Designing a minibinder against a DUF302 domain-containing protein

Target, a DUF302 domain-containing protein: MQYGYKKNLDLPFLEAVEKTKKELMNEGFGVLTEINLKATLKNKLGVDYPECIIFGACNPQFAYSSLLAENGISLFLPCNVVVQEEEGQVSVSTILPRILAKVIGNRRLSKISKIVEGKLKKVVDSVS

Starting binder: SGLTPEERRRERRREIRMLRRQLREQKRSTRVDVQVLREVLEDRKRRGESEASVRQAEEGIEFIKRNHKRYVREHRERLAELLRMQ

A model of the two together, with the target as the first chain:
């Protein structure tokens, strides 16, 4: 089961970060959380980890309707979108919300998750 | 801005296309959300859930509809602004 959707970018890391935020906004997602994993691992463990920023993306309307359909979905919100660098290659990736709907087994949640997944894939596809 | 007049025109056209796409997608999204919440509402009634639980689903539907109207109004206002610049 594929849990993520990823695209390699021909962009500097910081430019990819800014364009990802822009495309999230274009699709109606706010950025509720931002984790700089490289900085966190350096600060906490002294480890040099590659560039990796994790965004917690939320479309409030879909989050609200999902919560009313299945209040336990709160455990899986917000949707993670990751911009990272691996061996010099920058990429953007997102979780696929349909995996969450399958784990929970709520058919009505699956309808909303399909729309959210389409929008998150569009975000990833649009970063360039 | 430091854009040429032609670059500004291209940027306006791109924004107009994006706003129109966003309006179409919002209409589809709202239809799905309302349908889902109507089914949630009927399920809560069928299961005999509390009045507060049933009202929560009803208020959710009303919020989605209000949010849709606001979204459409804001997008139409921006579209009108951009079209006047042509």
């Amino acid at each position: 089961m594929q849990y993520g959707y990823k695209k390699n970018l021909d962009l500097p890391f910081l430019e990819a970060v800014e364009k990802t935020k822009k495309e999230l906004m274009n699709e109606g997602f706010g950025v509720l959380t931002e984790i700089n994993l490289k900085a966190t691992l350096k600060n906490k463990l002294g480890v040099d980890y590659p560039e990796c920023i994790i965004f917690g993306a939320c479309n409030p309307q879909f989050a609200y309707s999902s919560l009313l359909a299945e209040n336990g979905i709160s455990l899986f919100l917000p949707c993670n979108v990751v911009v990272q660098e691996e061996e010099g290659q920058v990429s953007v990736s997102t979780i696929l919300p349909r995996i969450l709907a399958k784990v929970i087994g709520n058919r009505r949640l699956s309808k909303i998750s399909k729309i959210v997944e389409g929008k998150l894939k569009k975000v990833v596809d649009s970063v360039s | 801005s430091g854009l040429t007049p032609e670059e500004r025109r291209r940027e306006r056209r791109r924004e107009i296309r994006m706003l129109r796409r966003q309006l179409r997608e919002q209409k589809r999204s709202t239809r799905v959300d309302v349908q889902v919440l109507r089914e949630v509402l009927e399920d809560r009634k069928r299961r005999g859930e509390s009045e507060a639980s049933v009202r929560q689903a009803e208020e959710g539907i009303e919020f989605i509809k209000r949010n849709h109207k606001r979204y459409v109004r804001e997008h139409r206002e921006r579209l009108a602004e951009l079209l006047r610049m042509q």

All structures and outcomes here are computed, so every statement about binding is a prediction rather than a measurement.

1. What does F63W + N67Y do in the binder's second helix? Prediction: the effect is positive, and this variant becomes the best design so far. Phe63 lay against target Tyr64, and the larger Trp63 also reaches target Gln61. Tyr67 rests against that glutamine, replacing the hydrogen bond from Asn67. Broader aromatic cover probably outweighs the lost bond, though the mutations cannot be credited separately.

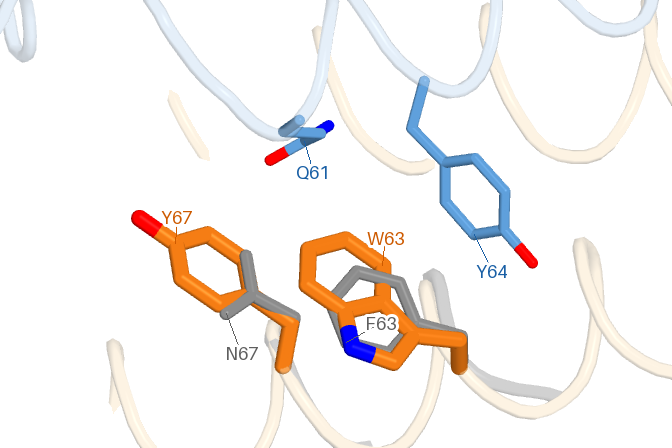
F63W + N67Y beside target Gln61 and Tyr64, with old side chains gray, new ones orange and target residues blue. Dashes in these pictures mark polar contacts in a single prediction; the discussion ignores those that don't recur across predictions.

2. How does R21K + E25N + V40P fare in the first helix? Prediction: a large negative effect, so it is dropped. The model cannot place this binder reliably. Previously, Arg21 paired with target Glu27, Glu25 with target Lys119 and Lys122, and Val40 touched target Ala69. Asparagine lacks glutamate's charge and proline tends to break helices, so either could contribute.

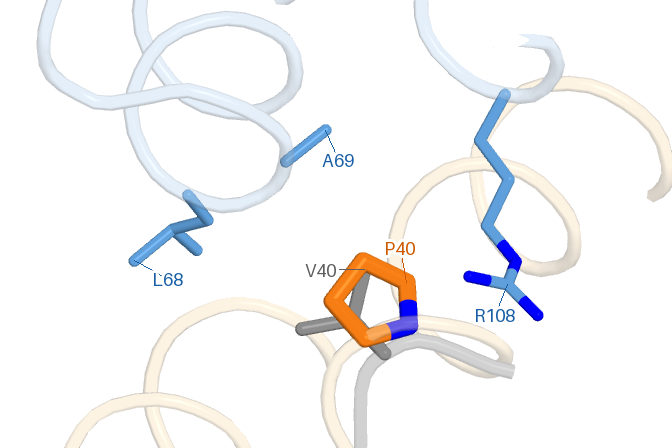
V40P near target Leu68, Ala69 and Arg108, overlaid on the earlier design's pose.

3. What about E39I + I64F + Y67R, spanning both helices? Prediction: the effect is strongly negative, and the best design so far stands. No dependable pose emerges. Isoleucine cannot keep Glu39's salt bridges to target Arg108 and Lys111, while the other mutations put a bulky ring and a positive charge where Ile64 and Tyr67 met target Gln61. The cause remains unresolved.

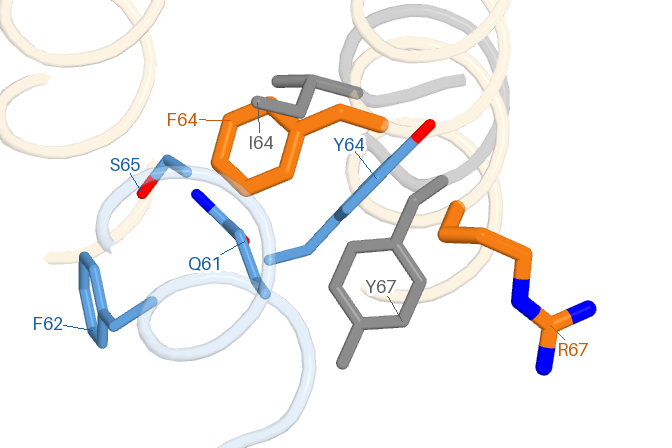
I64F + Y67R near target Gln61, Phe62, Tyr64 and Ser65, overlaid on the earlier design's pose.

4. What follows from Q22V + D33L + I64V? Prediction: a positive effect, and all three mutations are carried forward. Asp33 hydrogen-bonded to target Gln61 and Ser65, whereas Leu33 nestles against target Gln61, Phe62 and Ile112. This largely oily patch plausibly prefers leucine to a charge. Val22 gives up Gln22's hydrogen bond to the backbone of target Asn26, while binder Thr30 and the backbone of Val64 gain bonds to Gln61. No single mutation is isolated.

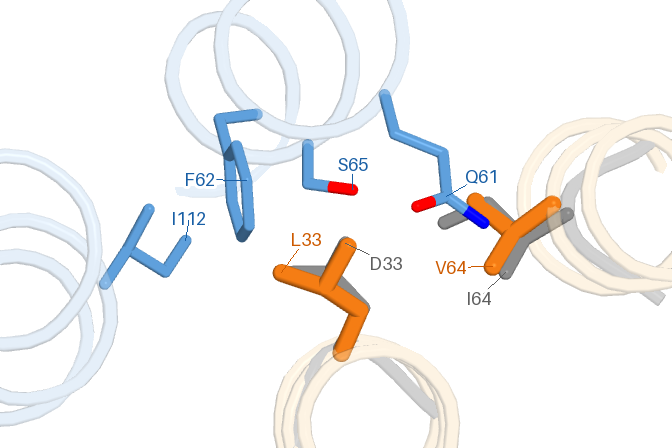
D33L + I64V with target Gln61, Phe62, Ser65 and Ile112.

5. How does the binder respond to Q26F + Y67W? Prediction: the effect is negative, and neither mutation is kept. Phe26 touches target Gln61 but cannot make Gln26's hydrogen bond, and the bonds from binder Thr30 and Val64 to Gln61 also disappear. Trp67 meets target Pro60 and Gln61, as Tyr67 did. Lost polar partners for Gln61 may explain the decline.

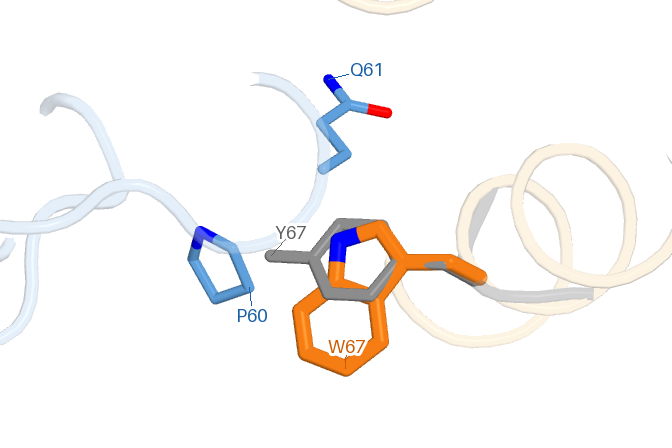
Y67W beside target Pro60 and Gln61.

6. And Q26R + V32M, both in the first helix? Prediction: this pair has a negative effect and is set aside. Arg26 retains the hydrogen bond to target Gln61, and Met32 adds target Ile112 to Val32's contact with target Ile115. Binder Val36 loses touch with target Lys111, but the contacts offer no clear explanation.

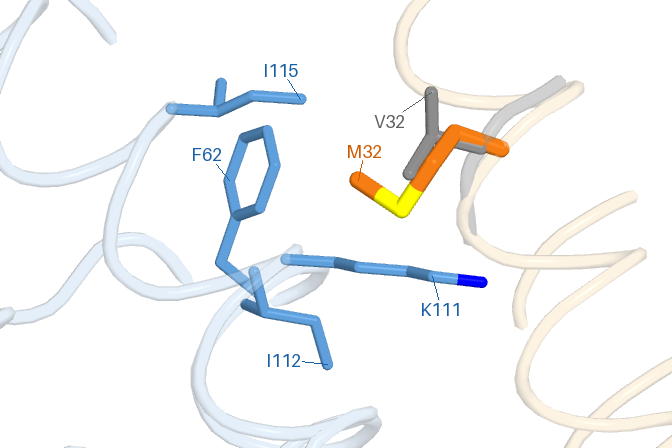
V32M among target Phe62, Lys111, Ile112 and Ile115.

7. What happens with M18E + R44K, at opposite ends of the first helix? Prediction: negative, leaving the best design so far unchanged. Met18 lay against target Asn26, whereas Glu18 sits near target Glu27, where like charges probably repel. The shorter Lys44 also loses Arg44's hydrogen bond to the backbone of target Leu68.

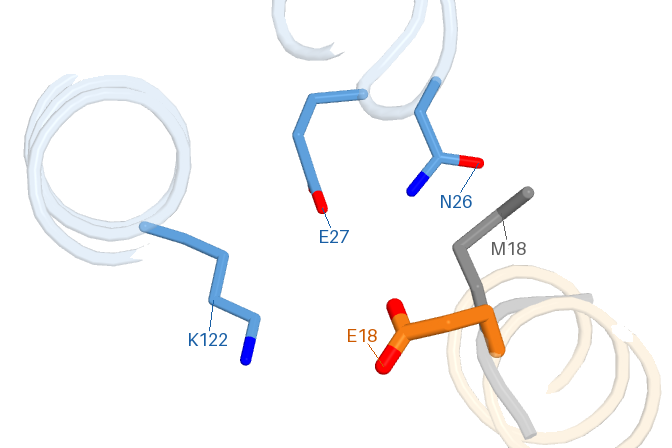
M18E near target Asn26, Glu27 and Lys122.

8. Where does L37I + E39Y + Q56V lead? Prediction: to a large negative effect, so the variant is discarded. Its position on the target is uncertain. Leu37 and Gln56 both touched target Leu68, and their beta-branched replacements generally suit helices less well. Tyrosine also removes the charge that paired Glu39 with target Arg107, Arg108 and Lys111. Both variants replacing Glu39 have lacked a reliable pose, which suggests that this acid matters.

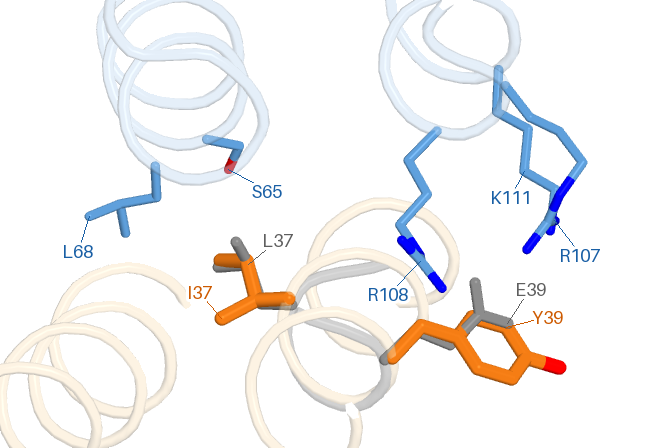
L37I + E39Y near target Ser65, Leu68, Arg107, Arg108 and Lys111, overlaid on the earlier design's pose.

9. What is the effect of L33K + Y67H? Prediction: it is strongly negative, and Leu33 and Tyr67 stay. Lys33 lies against target Phe62 and Ser65 but gives up leucine's contacts with target Gln61 and Ile112. Placing a charge on this oily patch is probably costly. His67 hydrogen-bonds to Gln61, but both it and binder Trp63 lose contact with target Pro60.

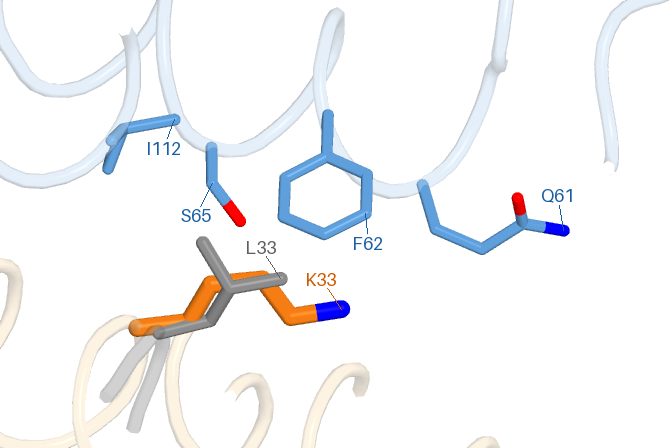
L33K with target Gln61, Phe62, Ser65 and Ile112.

10. How does S29E + L33F + D43E compare? Prediction: the effect is about neutral, and the variant is not adopted. Glu29 trades Ser29's contact with target Phe62 for one with target Ile115 and a salt bridge to target Lys119. Phe33 keeps leucine's partners and adds Ile115, while Glu43 preserves Asp43's salt bridge to target Arg108. The added contacts bring no net benefit, perhaps because gains and costs cancel.

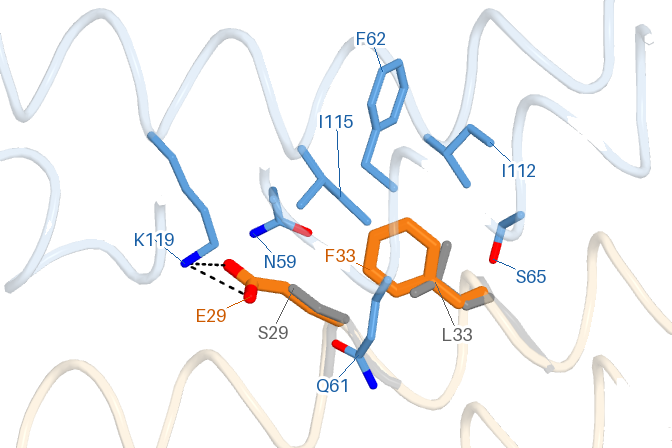
S29E + L33F near target Gln61, Phe62, Ile112, Ile115 and Lys119.

11. What does E25P + Q35R do to the design? Prediction: the pair has a negative effect and is left behind. Pro25 loses Glu25's salt bridge to target Lys119 and may distort the first helix. Gln35 only grazed target Lys111, and Arg35 finds no lasting partner. Proline seems the likelier cause, though it is not tested alone.

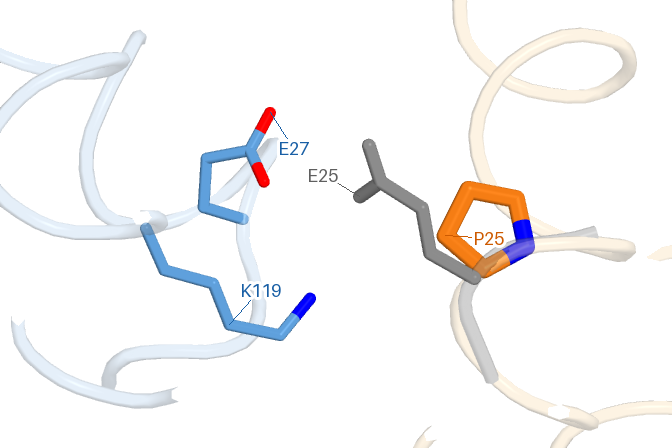
E25P near target Glu27 and Lys119.

12. What about S29D + R44K? Prediction: essentially neutral, so the best design so far remains. Asp29 keeps serine's contact with target Phe62 and adds a salt bridge to target Lys119. Lys44 merely brushes target Leu68, without arginine's hydrogen bond. Either the new bridge offsets that loss, or R44K costs little and M18E was the main problem in variant 7.

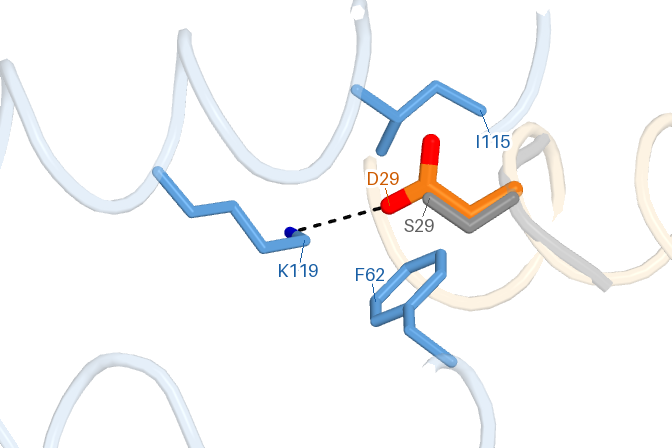
S29D with target Phe62, Ile115 and Lys119.

13. How does V64I + Y67F fare in the second helix? Prediction: the effect is positive, making this the best design so far. Ile64, the starting residue, returns and rests against target Gln61 in place of Val64's backbone hydrogen bond. Phe67 still covers Gln61 but no longer reaches target Pro60, and binder Thr30 loses its bond to Gln61. A snugger nonpolar fit is possible, but the contacts do not clearly account for the gain.

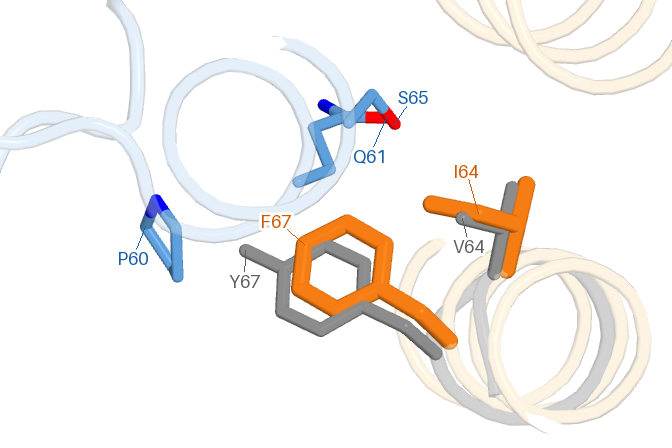
V64I + Y67F beside target Pro60, Gln61 and Ser65.

14. What comes of E25R + S29Q? Prediction: a large negative effect, and the variant is dropped. Arg25 forms a salt bridge with target Glu27 but faces target Lys119, formerly Glu25's partner, and Lys122. Binder Met18 and Arg21 lose their contacts with target Asn26, Glu27 and Lys122. Gln29 gains contact with target Ile115 and a hydrogen bond to Lys119, so repulsion from the reversed charge is the more plausible cause.

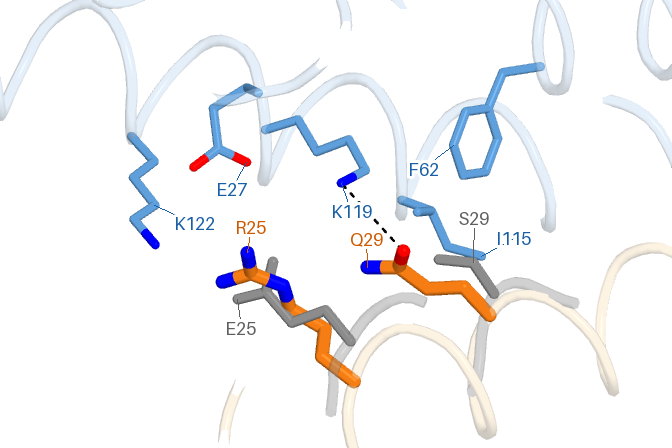
E25R + S29Q with target Glu27, Phe62, Ile115, Lys119 and Lys122.

15. How does the design respond to Q26T + L33Y + R44W? Prediction: the effect is strongly negative, and none is retained. The shorter Thr26 loses the hydrogen bond to target Gln61, and Trp44 only skims target Leu68, whose backbone Arg44 had bonded to. Tyr33 adds target Ser65 and Ile115 to leucine's partners, but binder Ser29 leaves target Phe62 and Glu25 parts from target Lys119. The larger ring may be displacing the helix.

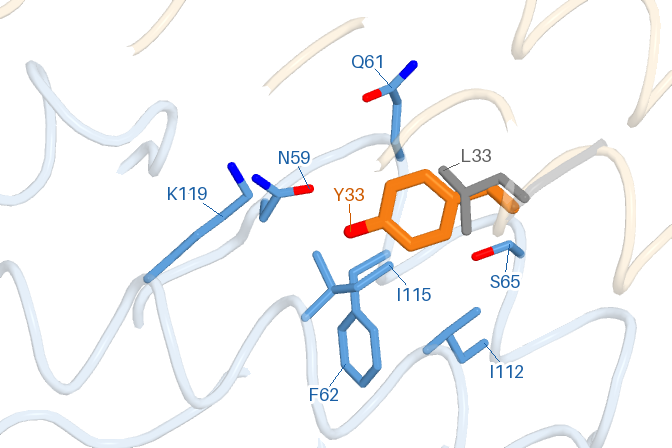
L33Y among target Gln61, Phe62, Ser65, Ile112, Ile115 and Lys119.

16. What does L33F + L37M do in the first helix? Prediction: its effect is negative, so both leucines stay. Met37 touches target Ser65 and Leu68, as Leu37 did. Phe33 again reaches target Ile115, while binder Ser29 and Glu25 lose target Phe62 and Lys119, as they did with Tyr33. An aromatic ring may shift these neighbors, a cost that Glu29's salt bridge could have masked in variant 10.

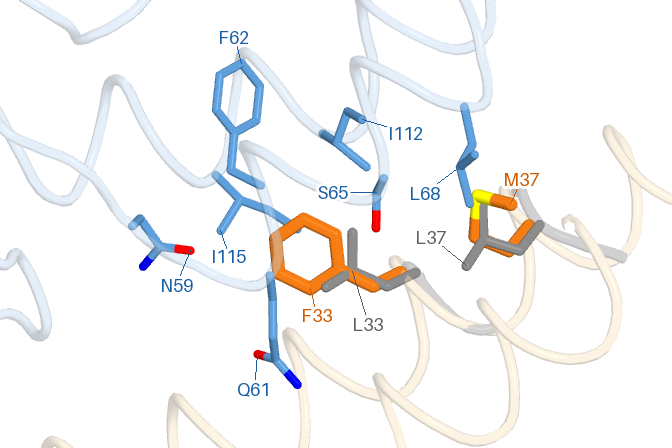
L33F + L37M with target Gln61, Phe62, Ser65, Leu68, Ile112 and Ile115.

The best design overall is variant 13, which differs from the start by Q22V + D33L + F63W + N67F. Together these have a large positive predicted effect, and the interface is modelled with confidence.

Final binder: SGLTPEERRRERRREIRMLRRVLREQKRSTRVLVQVLREVLEDRKRRGESEASVRQAEEGIEWIKRFHKRYVREHRERLAELLRMQ

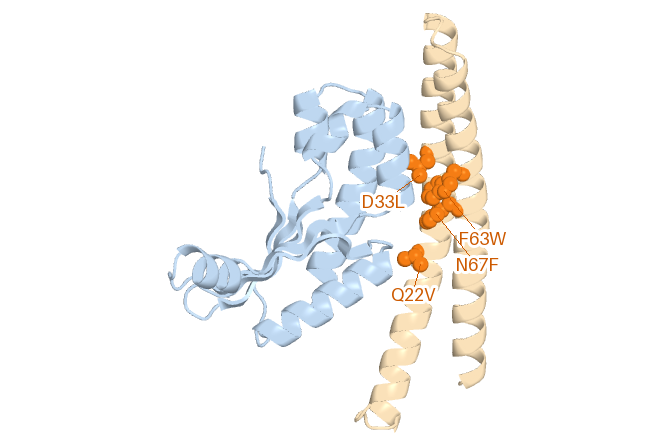
The whole final complex, with the target pale blue, the binder pale orange and side chains that differ from the start as orange spheres.

What does this target want from a binder? The predictions favor a nonpolar center with matched charges on either side, although mutations always came in groups and individual preferences are inferred. At the center, leucine at binder position 33 suits target Phe62 and Ile112. Binder Val32, Val36, Leu37 and Val40 extend that surface over target Ile115, Ile112, Leu68 and Ala69. Around target Gln61, the predictions favor a hydrogen bond from binder Gln26 and cover from Trp63, Ile64 and Phe67, with Trp63 also reaching target Pro60 and Tyr64.

On the flanks, they favor acids at binder positions 39 and 43 for target Arg108 and Lys111, and at 25 for target Lys119. Binder Arg14 and Arg21 pair with target Glu23 and Glu27, Met18 rests on target Asn26, and Arg44 bonds to the backbone of target Leu68. An acid at binder position 29 appears tolerated.

The predictions disfavor proline within the binder's first helix, replacing Glu25, Gln26 or Glu39, an acid at position 18, and a charge at 33. Aromatic rings at 33 bring no predicted gain, and tryptophan, histidine and arginine at 67 appear only in variants predicted to bind less well.